Shaping a nanobody against an actinomycete monooxygenase

The target is a monooxygenase from Actinomycetes, possibly a single domain of it, and the binder is a nanobody. Every structure and outcome here is a model's prediction, not an experimental finding.

Target sequence: MWAVIGVWDIDADAIEPLRDQLTLMASSKIGLPGFVHGTWTRDGHMIQVYADEADARRYHQAMIDQGAVEPPGVRNVVWAVAEVGAESDASGWTDRAGQHHPPTTSPEPPG

Starting nanobody: EVQLVESGGGLVQAGGSLRLSCVASGITGGRLLQAWYRQPPGNERDWVATILNDLTNYADSVKGRFTVSRDNAKNTLYLQMNSLEPEDTATYYCWDEKYLIWGQGTLVTVSS

Folding the sequences together gives this model.
């Protein structure tokens, strides 16, 4: 799995208009090829996880190709792609190969 | 200033078709992600369809009946809606992720 990571520095008066957009950012990604899950903070920071590198880099490159147009009061700090080493949720955890393990199994520490 | 304007809504009988358009003005360069949403009367806004480059996806309720496409030369996003049902009655909005903007919406009414 591969993550797209975005971090922004956001002026206080730009936060509220952005919050109305967060649900759209999240819902618009559901069912995209390779999309696994995503999290958007109330400050507009995000991580999106894709099944493979090509899908993650496609989304990442699309923003670069657009010319980094940002709303007033919003400045990008991080725009990156990284391989996922491990992740977990309440149903269990997922190893580097994408295999799911139930909560009753202790995960092996990533190496 | 970037603006989106939806059009093509109207009254149609169940089983009919409509094509919605969303014309963007004041934009530069390509597109990141665009989507269609709809708001049924008295309800929350629901996701309908997404387009990212050549990739598309749809809500289960419209899959097989609706098709999203775009013409970058005309800065226009389309939603072809076929086999319309009364449950498709809503105001339809386009959204652009690059500019974080909505259009004003176009009303679709499907009569039984």
């Amino acid at each position: 799995m591969w993550a797209v990571i975005g971090v922004w520095d956001i002026d206080a008066d730009a936060i509220e208009p952005l919050r109305d957009q967060l649900t759209l950012m999240a819902s618009s990604k559901i069912g995209l090829p390779g999309f696994v899950h995503g999290t958007w903070t109330r400050d507009g920071h995000m991580i999106q996880v894709y099944a493979d590198e090509a899908d993650a880099r496609r989304y990442h490159q699309a923003m670069i190709d657009q010319g980094a147009v940002e709303p007033p009061g919003v400045r990008n700090v991080v725009w990156a792609v990284a391989e996922v080493g491990a992740e977990s949720d309440a149903s269990g955890w997922t190893d580097r190969a994408g295999q799911h393990h139930p909560p009753t199994t202790s995960p092996e520490p990533p190496g | 200033e970037v603006q989106l304007v939806e059009s093509g809504g109207g009254l149609v009988q169940a089983g009919g078709s409509l094509r919605l358009s969303c014309v963007a003005s004041g934009i530069t360069g390509g597109r990141l992600l665009q989507a269609w949403y709809r708001q049924p009367p008295g309800n929350e806004r629901d996701w309908v369809a997404t387009i990212l480059n050549d990739l598309t996806n749809y809500a289960d309720s419209v899959k097989g009946r609706f098709t999203v496409s775009r013409d970058n030369a005309k800065n226009t996003l389309y939603l072809q809606m076929n086999s319309l049902e009364p449950e498709d009655t809503a105001t339809y909005y386009c959204w652009d992720e690059k500019y974080l903007i909505w259009g004003q919406g176009t009303l679709v009414t499907v009569s039984s």

The target's site comprises helical stretches at Pro17 to Ile30 and Arg58 to Gln66, plus the loops following each. Numbering is sequential along each chain, not an antibody scheme. Substituted residues are always the binder's, and the residues they touch are the target's. Each mutant is made from, and compared with, the running best, initially the starting nanobody.

In CDR1, Gly30 hydrogen-bonds through its backbone to Gln66, and Leu33 rests against Lys29. Is G30I/L33Y predicted to bind better, worse or equivalently?

Result: Equivalently, so it is set aside. Ile30 meets Asp65 and Gln66, while Tyr33 adds Leu32, Met63 and hydrogen bonds to Ser28 and Gln66. Bonds lost by binder Gly30, Arg31 and Tyr37 may offset these gains.

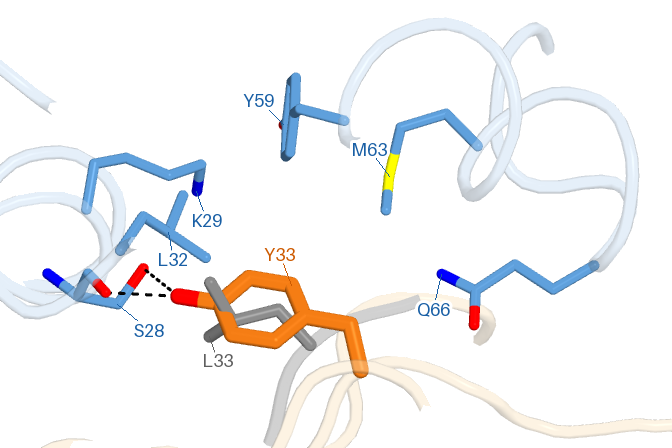
L33Y near target Ser28, Lys29 and Met63, with the old side chain gray, the new orange and the target's residues blue. In every panel, a dashed line is a polar contact in that particular model; the text counts only contacts that most of the models share.

Leu32 in CDR1 lies against Tyr59, Ala62, Met63 and Gln66, while Asn53 in CDR2 has no lasting contact. Would you expect L32G/N53G to loosen the binder's hold?

Result: No, the predicted hold tightens, and this becomes the running best. Gly32 and binder Arg31 form backbone-to-backbone hydrogen bonds with Gln66, and Gly53 grazes it. Binder Leu52 now reaches Ala62 and Met63, suggesting that removing side chains lets the loops settle closer.

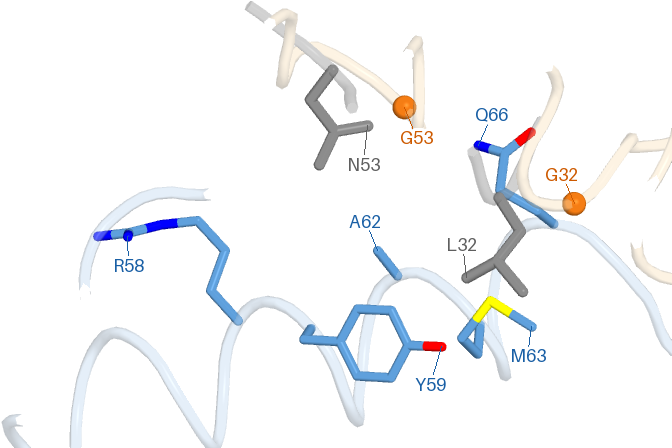
L32G/N53G near target Tyr59, Ala62, Met63 and Gln66.

In CDR3, Glu97 touches Met25 and forms a salt bridge with Lys29, while Lys98 contacts Gly67 and Val69, hydrogen-bonding to their backbone. Would E97W/K98G be worth keeping for binding?

Result: No, predicted binding declines sharply. No reliable pose emerges, so there are no new contacts to inspect. Replacing Lys29's charged partner with a bulky ring is one plausible cause.

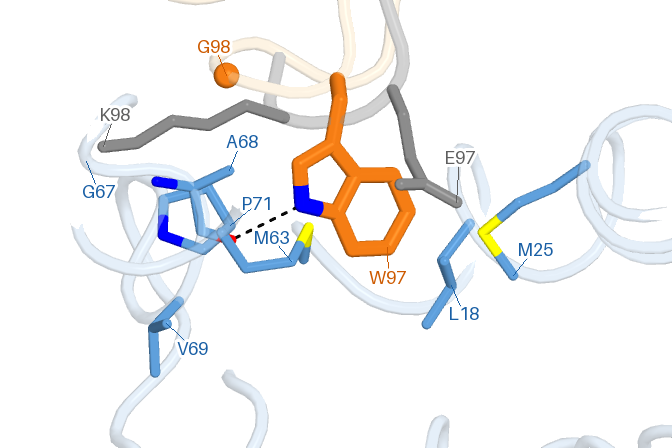
E97W/K98G near target Met25, Met63, Gly67 and Val69.

Leu52 in CDR2 covers Tyr59, Ala62, Met63 and Gln66. Trp95 in CDR3 hydrogen-bonds to Gln21 and lies on Leu24 and Met25. Evaluate L52D/W95F: better, worse or equivalent?

Result: A far worse predicted binder, which cannot be placed with confidence. Aspartate would bring charge to a largely nonpolar patch, and phenylalanine lacks tryptophan's hydrogen-bond donor; either could be responsible.

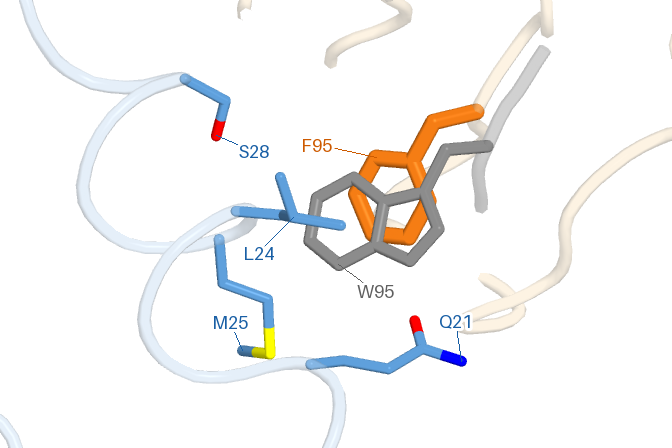
W95F near target Gln21, Leu24 and Met25.

Asn57 in CDR2 sits against Gly31 and hydrogen-bonds to the backbone of Ile30 and Gly31. Lys98 bonds to the backbone of Gly67 and Val69. Would you expect N57G/K98T to loosen the hold?

Result: No, the modelled hold tightens greatly, and this becomes the running best. Gly57 only brushes Gly31 and Leu32, and Thr98 rests on Val69. Binder Trp47 gains Ile30, and binder Leu55 gains Tyr59. Closer nonpolar packing may outweigh the lost hydrogen bonds, though neither substitution can be credited alone.

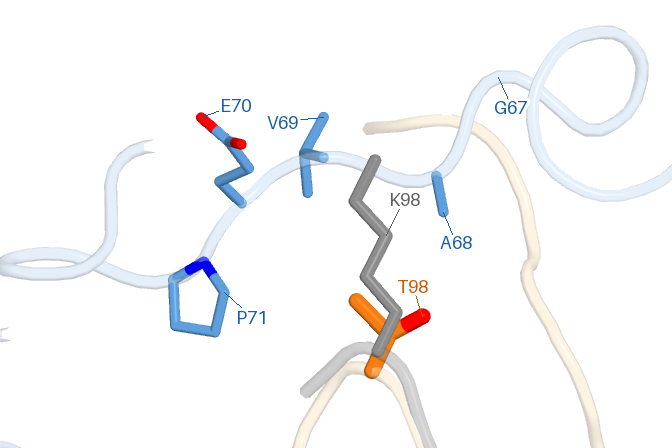
K98T near target Gly67, Val69 and Pro71.

Gly32 now skims Gln66 and Ala68, while Trp95 bonds to Gln21 and spans Leu24, Met25 and Ser28. If G32L/W95I were adopted, would it be worth keeping?

Result: No, computed binding falls steeply. Ile95 retains only Leu24, Leu32 hardly reaches Gln66, and binder Arg31 loses its bond there. Isoleucine is probably too small to replace the indole ring, though the leucine may also cost something.

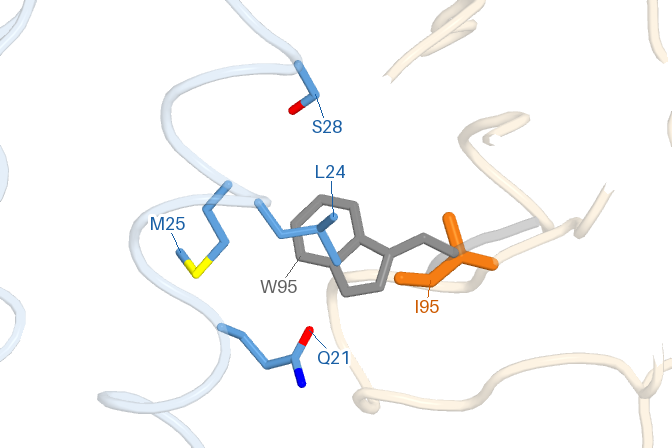
W95I near target Gln21, Leu24, Met25 and Ser28.

Like Gly32 beside Gln66 and Ala68, Thr56 in CDR2 makes only glancing contact, with Gly31, Leu32 and Pro33. Is G32S/T56Q better, worse or equivalent?

Result: Predicted to be equivalent, leaving the running best unchanged. Ser32 and Gln56 stay at the margins, where modest polar side chains seem to be tolerated.

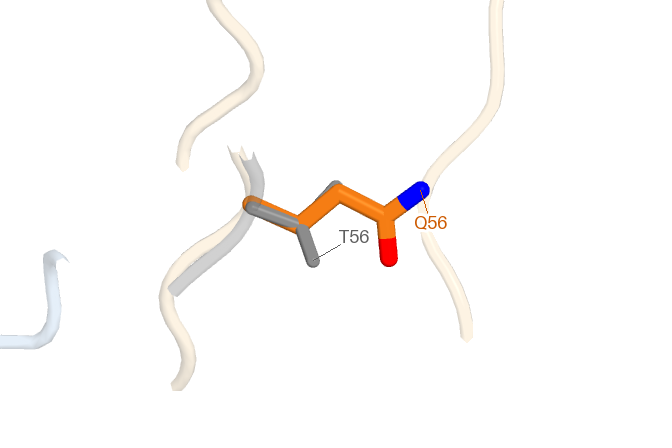
T56Q, with no target residue near enough to draw.

Tyr58 in CDR2 grazes Gly31, and Tyr99 in CDR3 leans on Val69. Would you expect Y58Q/Y99M to loosen the hold?

Result: No, the predicted hold is about the same, and the running best stays. Neither new residue keeps a steady contact, so both rings appear dispensable.

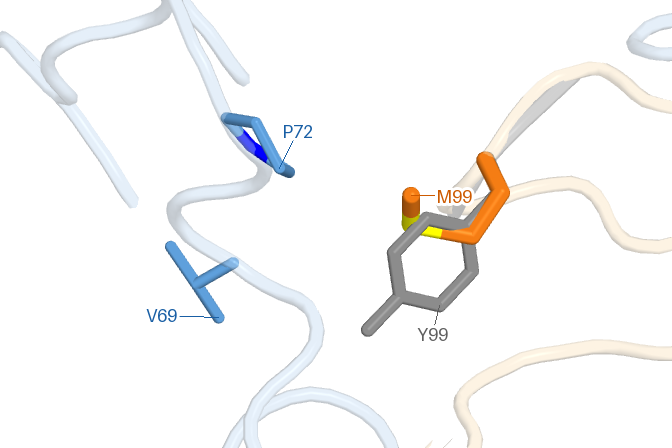
Y99M near target Val69 and Pro72.

Leu52 still covers Tyr59, Ala62, Met63 and Gln66, and Tyr99 touches Val69. Would L52I/Y99M be worth adopting?

Result: Not especially; predicted binding barely changes. Ile52 keeps all but Gln66, and Met99 brushes Val69. This patch seems to accept either branched hydrocarbon.

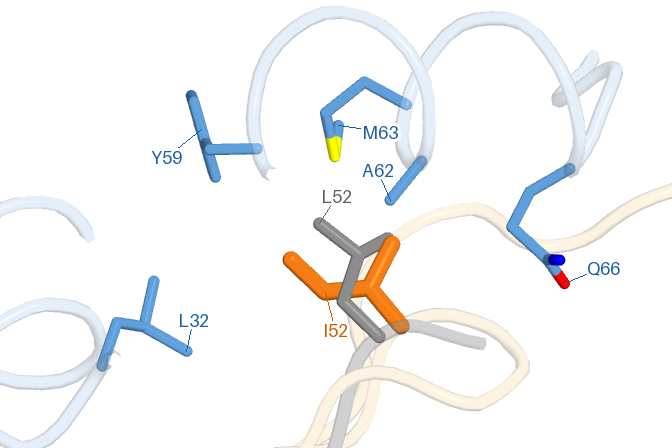
L52I near target Tyr59, Ala62 and Met63.

Gly57 lightly touches Gly31 and Leu32, and Thr98 rests on Val69. Evaluate G57D/T98K: better, worse or equivalent?

Result: Far worse in the prediction. Asp57 presses on Gly31, while Lys98 bonds to the Gly67 backbone and meets Pro71. Binder Leu55 loses Tyr59, and binder Leu100 loses Met25. Larger, charged side chains at one or both positions may hinder close seating.

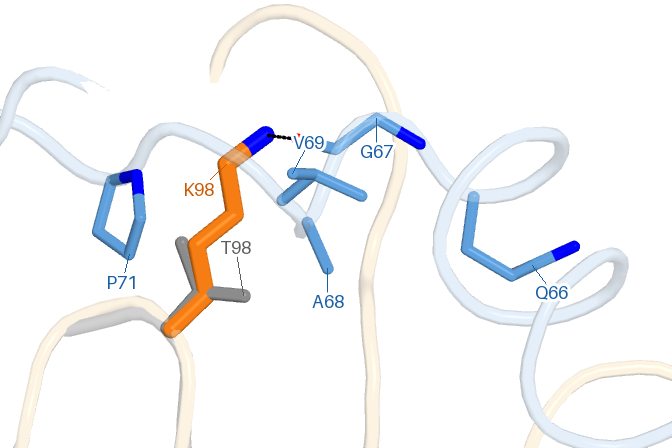
T98K near target Gly67, Val69 and Pro71.

Tyr58 skims Gly31, while Glu97 touches Met25 and pairs with Lys29. Would you expect Y58H/E97D to loosen the hold?

Result: Yes, the modelled hold loosens. His58 stays peripheral, and Asp97 keeps the salt bridge but loses Met25. Since position 58 tolerated glutamine, the shorter acid is the likelier cause.

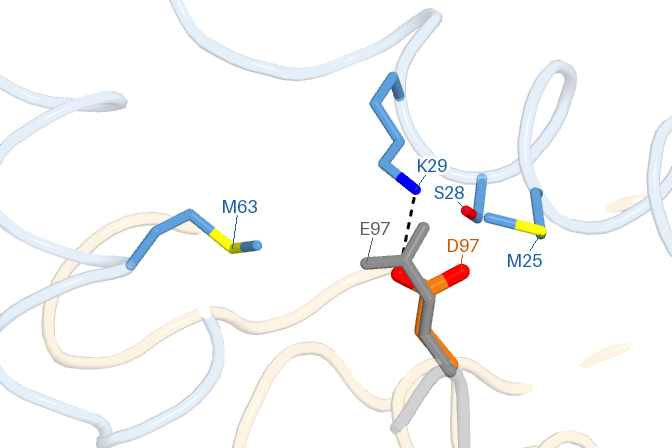
E97D near target Met25 and Lys29.

Glu97 contacts Met25 and Lys29, while Ile101 in CDR3 just reaches Gln21. Would E97Y/I101N be worth keeping?

Result: No, predicted binding drops greatly. Tyr97 lies against Met25 and Met63 without a salt bridge, Asn101 has no stable contact, and binder Leu100 loses its backbone bond to Gln21. Added packing apparently cannot make up for these losses.

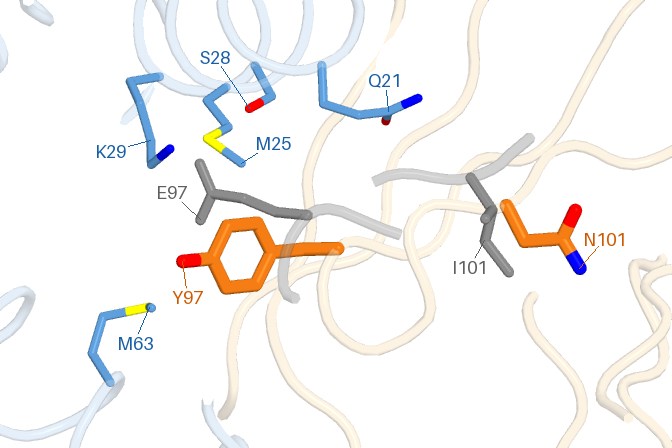
E97Y/I101N near target Gln21, Met25, Lys29 and Met63.

Thr56 brushes Gly31, Leu32 and Pro33, and Trp95 engages Gln21, Leu24, Met25 and Ser28. Is T56Y/W95Y better, worse or equivalent?

Result: A worse predicted binder. Tyr56 remains marginal, Tyr95 keeps only Leu24, and binder Leu100 loses Met25 and its bond to Gln21. Even a polar aromatic ring seems unable to match tryptophan's reach.

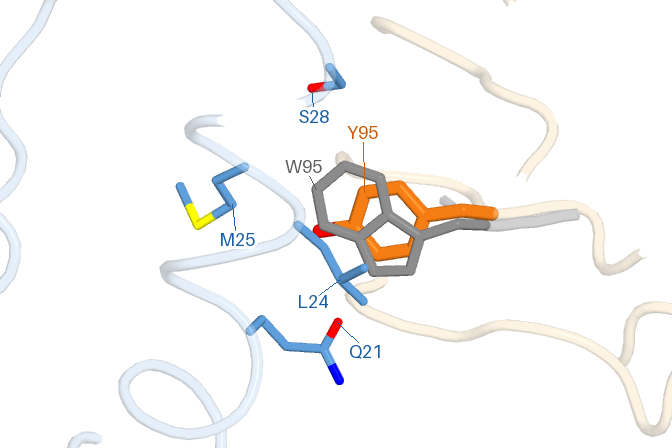
W95Y near target Gln21, Leu24 and Met25.

Gly53 grazes Gln66, and Trp95 lies along the helix from Gln21 to Ser28. Would you expect G53T/W95V to loosen the hold?

Result: Yes, the computed hold loosens greatly. Thr53 gains packing with Ala62 and Gln66, but Val95 scarcely reaches Gln21, and binder Tyr37, Trp47 and Leu55 each lose a contact. Valine probably leaves the helix poorly covered, though threonine's share is unknown.

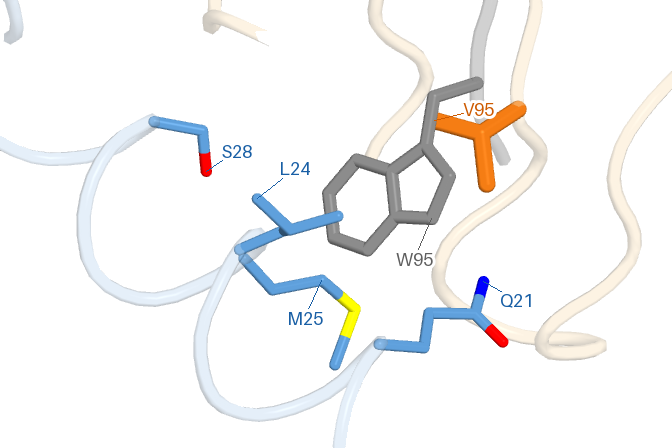
W95V near target Gln21, Leu24, Met25 and Ser28.

Leu33 touches Lys29, while Thr50 in CDR2 sits against Ser28 and hydrogen-bonds to its backbone. Would L33I/T50V be worth keeping?

Result: No, predicted binding declines. Ile33 adds Met63 and Val50 adds Leu32, but the hydrogen bond disappears. Valine resembles threonine without the hydroxyl, so that group may matter.

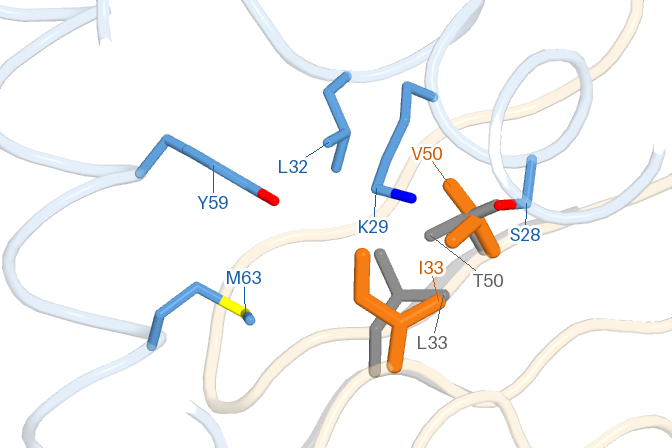
L33I/T50V near target Ser28, Lys29, Leu32 and Met63.

Ala35 in CDR1 barely meets Ser28. Leu100 in CDR3 nestles against Leu18, Gln21 and Met25, its backbone bonding to Gln21. Evaluate A35S/L100D: better, worse or equivalent?

Result: Predicted to be worse. Ser35 stays marginal, Asp100 keeps only packing with Gln21, and binder Tyr37 and Trp95 each lose a hydrogen bond. A carboxylate probably suits nonpolar Leu18 and Met25 poorly.

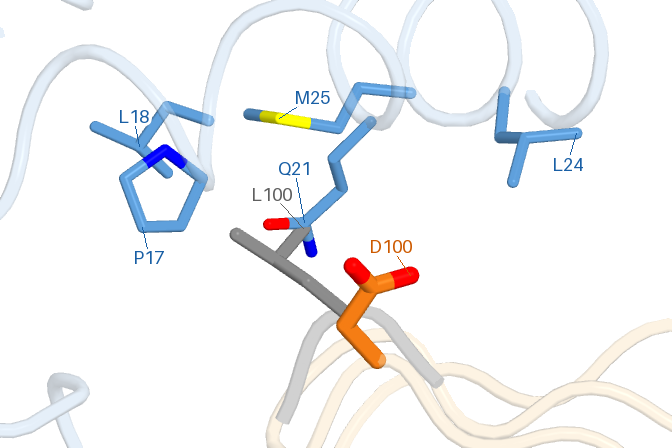
L100D near target Leu18, Gln21 and Met25.

The overall best carries L32G/N53G/N57G/K98T. It is predicted to bind far better than the start, with moderate confidence in its interface.

Final nanobody: EVQLVESGGGLVQAGGSLRLSCVASGITGGRGLQAWYRQPPGNERDWVATILGDLTGYADSVKGRFTVSRDNAKNTLYLQMNSLEPEDTATYYCWDETYLIWGQGTLVTVSS

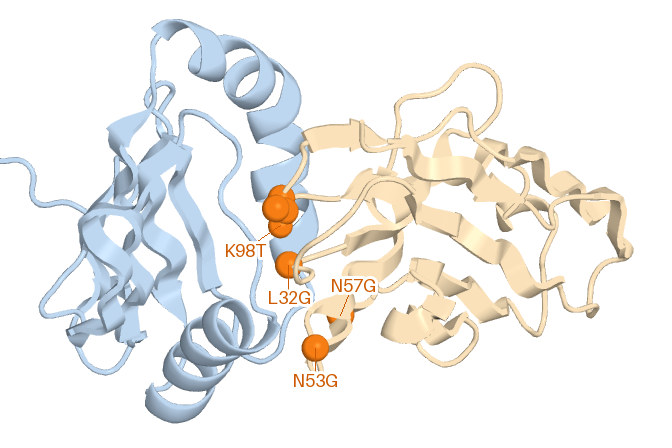
The final complex, target pale blue and binder pale orange, with side chains changed from the start as orange spheres.

Since substitutions came in pairs, preferences at single positions are inferences. On the target's Gln21 to Lys29 face, the predictions favor binder Trp95 for its breadth and hydrogen bond, Glu97 for reaching both Met25 and Lys29, and nonpolar Leu100 against Leu18 and Met25. Binder Thr50 and Tyr37 supply hydroxyls to the helix backbone, with Trp47 packing alongside.

Against target Tyr59, Ala62 and Met63, they favor leucine or isoleucine at binder position 52, supported by Leu55. They also favor compact loop residues: glycine or serine at 32, glycine at 53 and 57, and threonine at 98. Positions 56, 58 and 99 appear more forgiving. The predictions argue against shrinking Trp95, shortening or neutralizing Glu97, removing Thr50's hydroxyl, and placing acids against the nonpolar patches.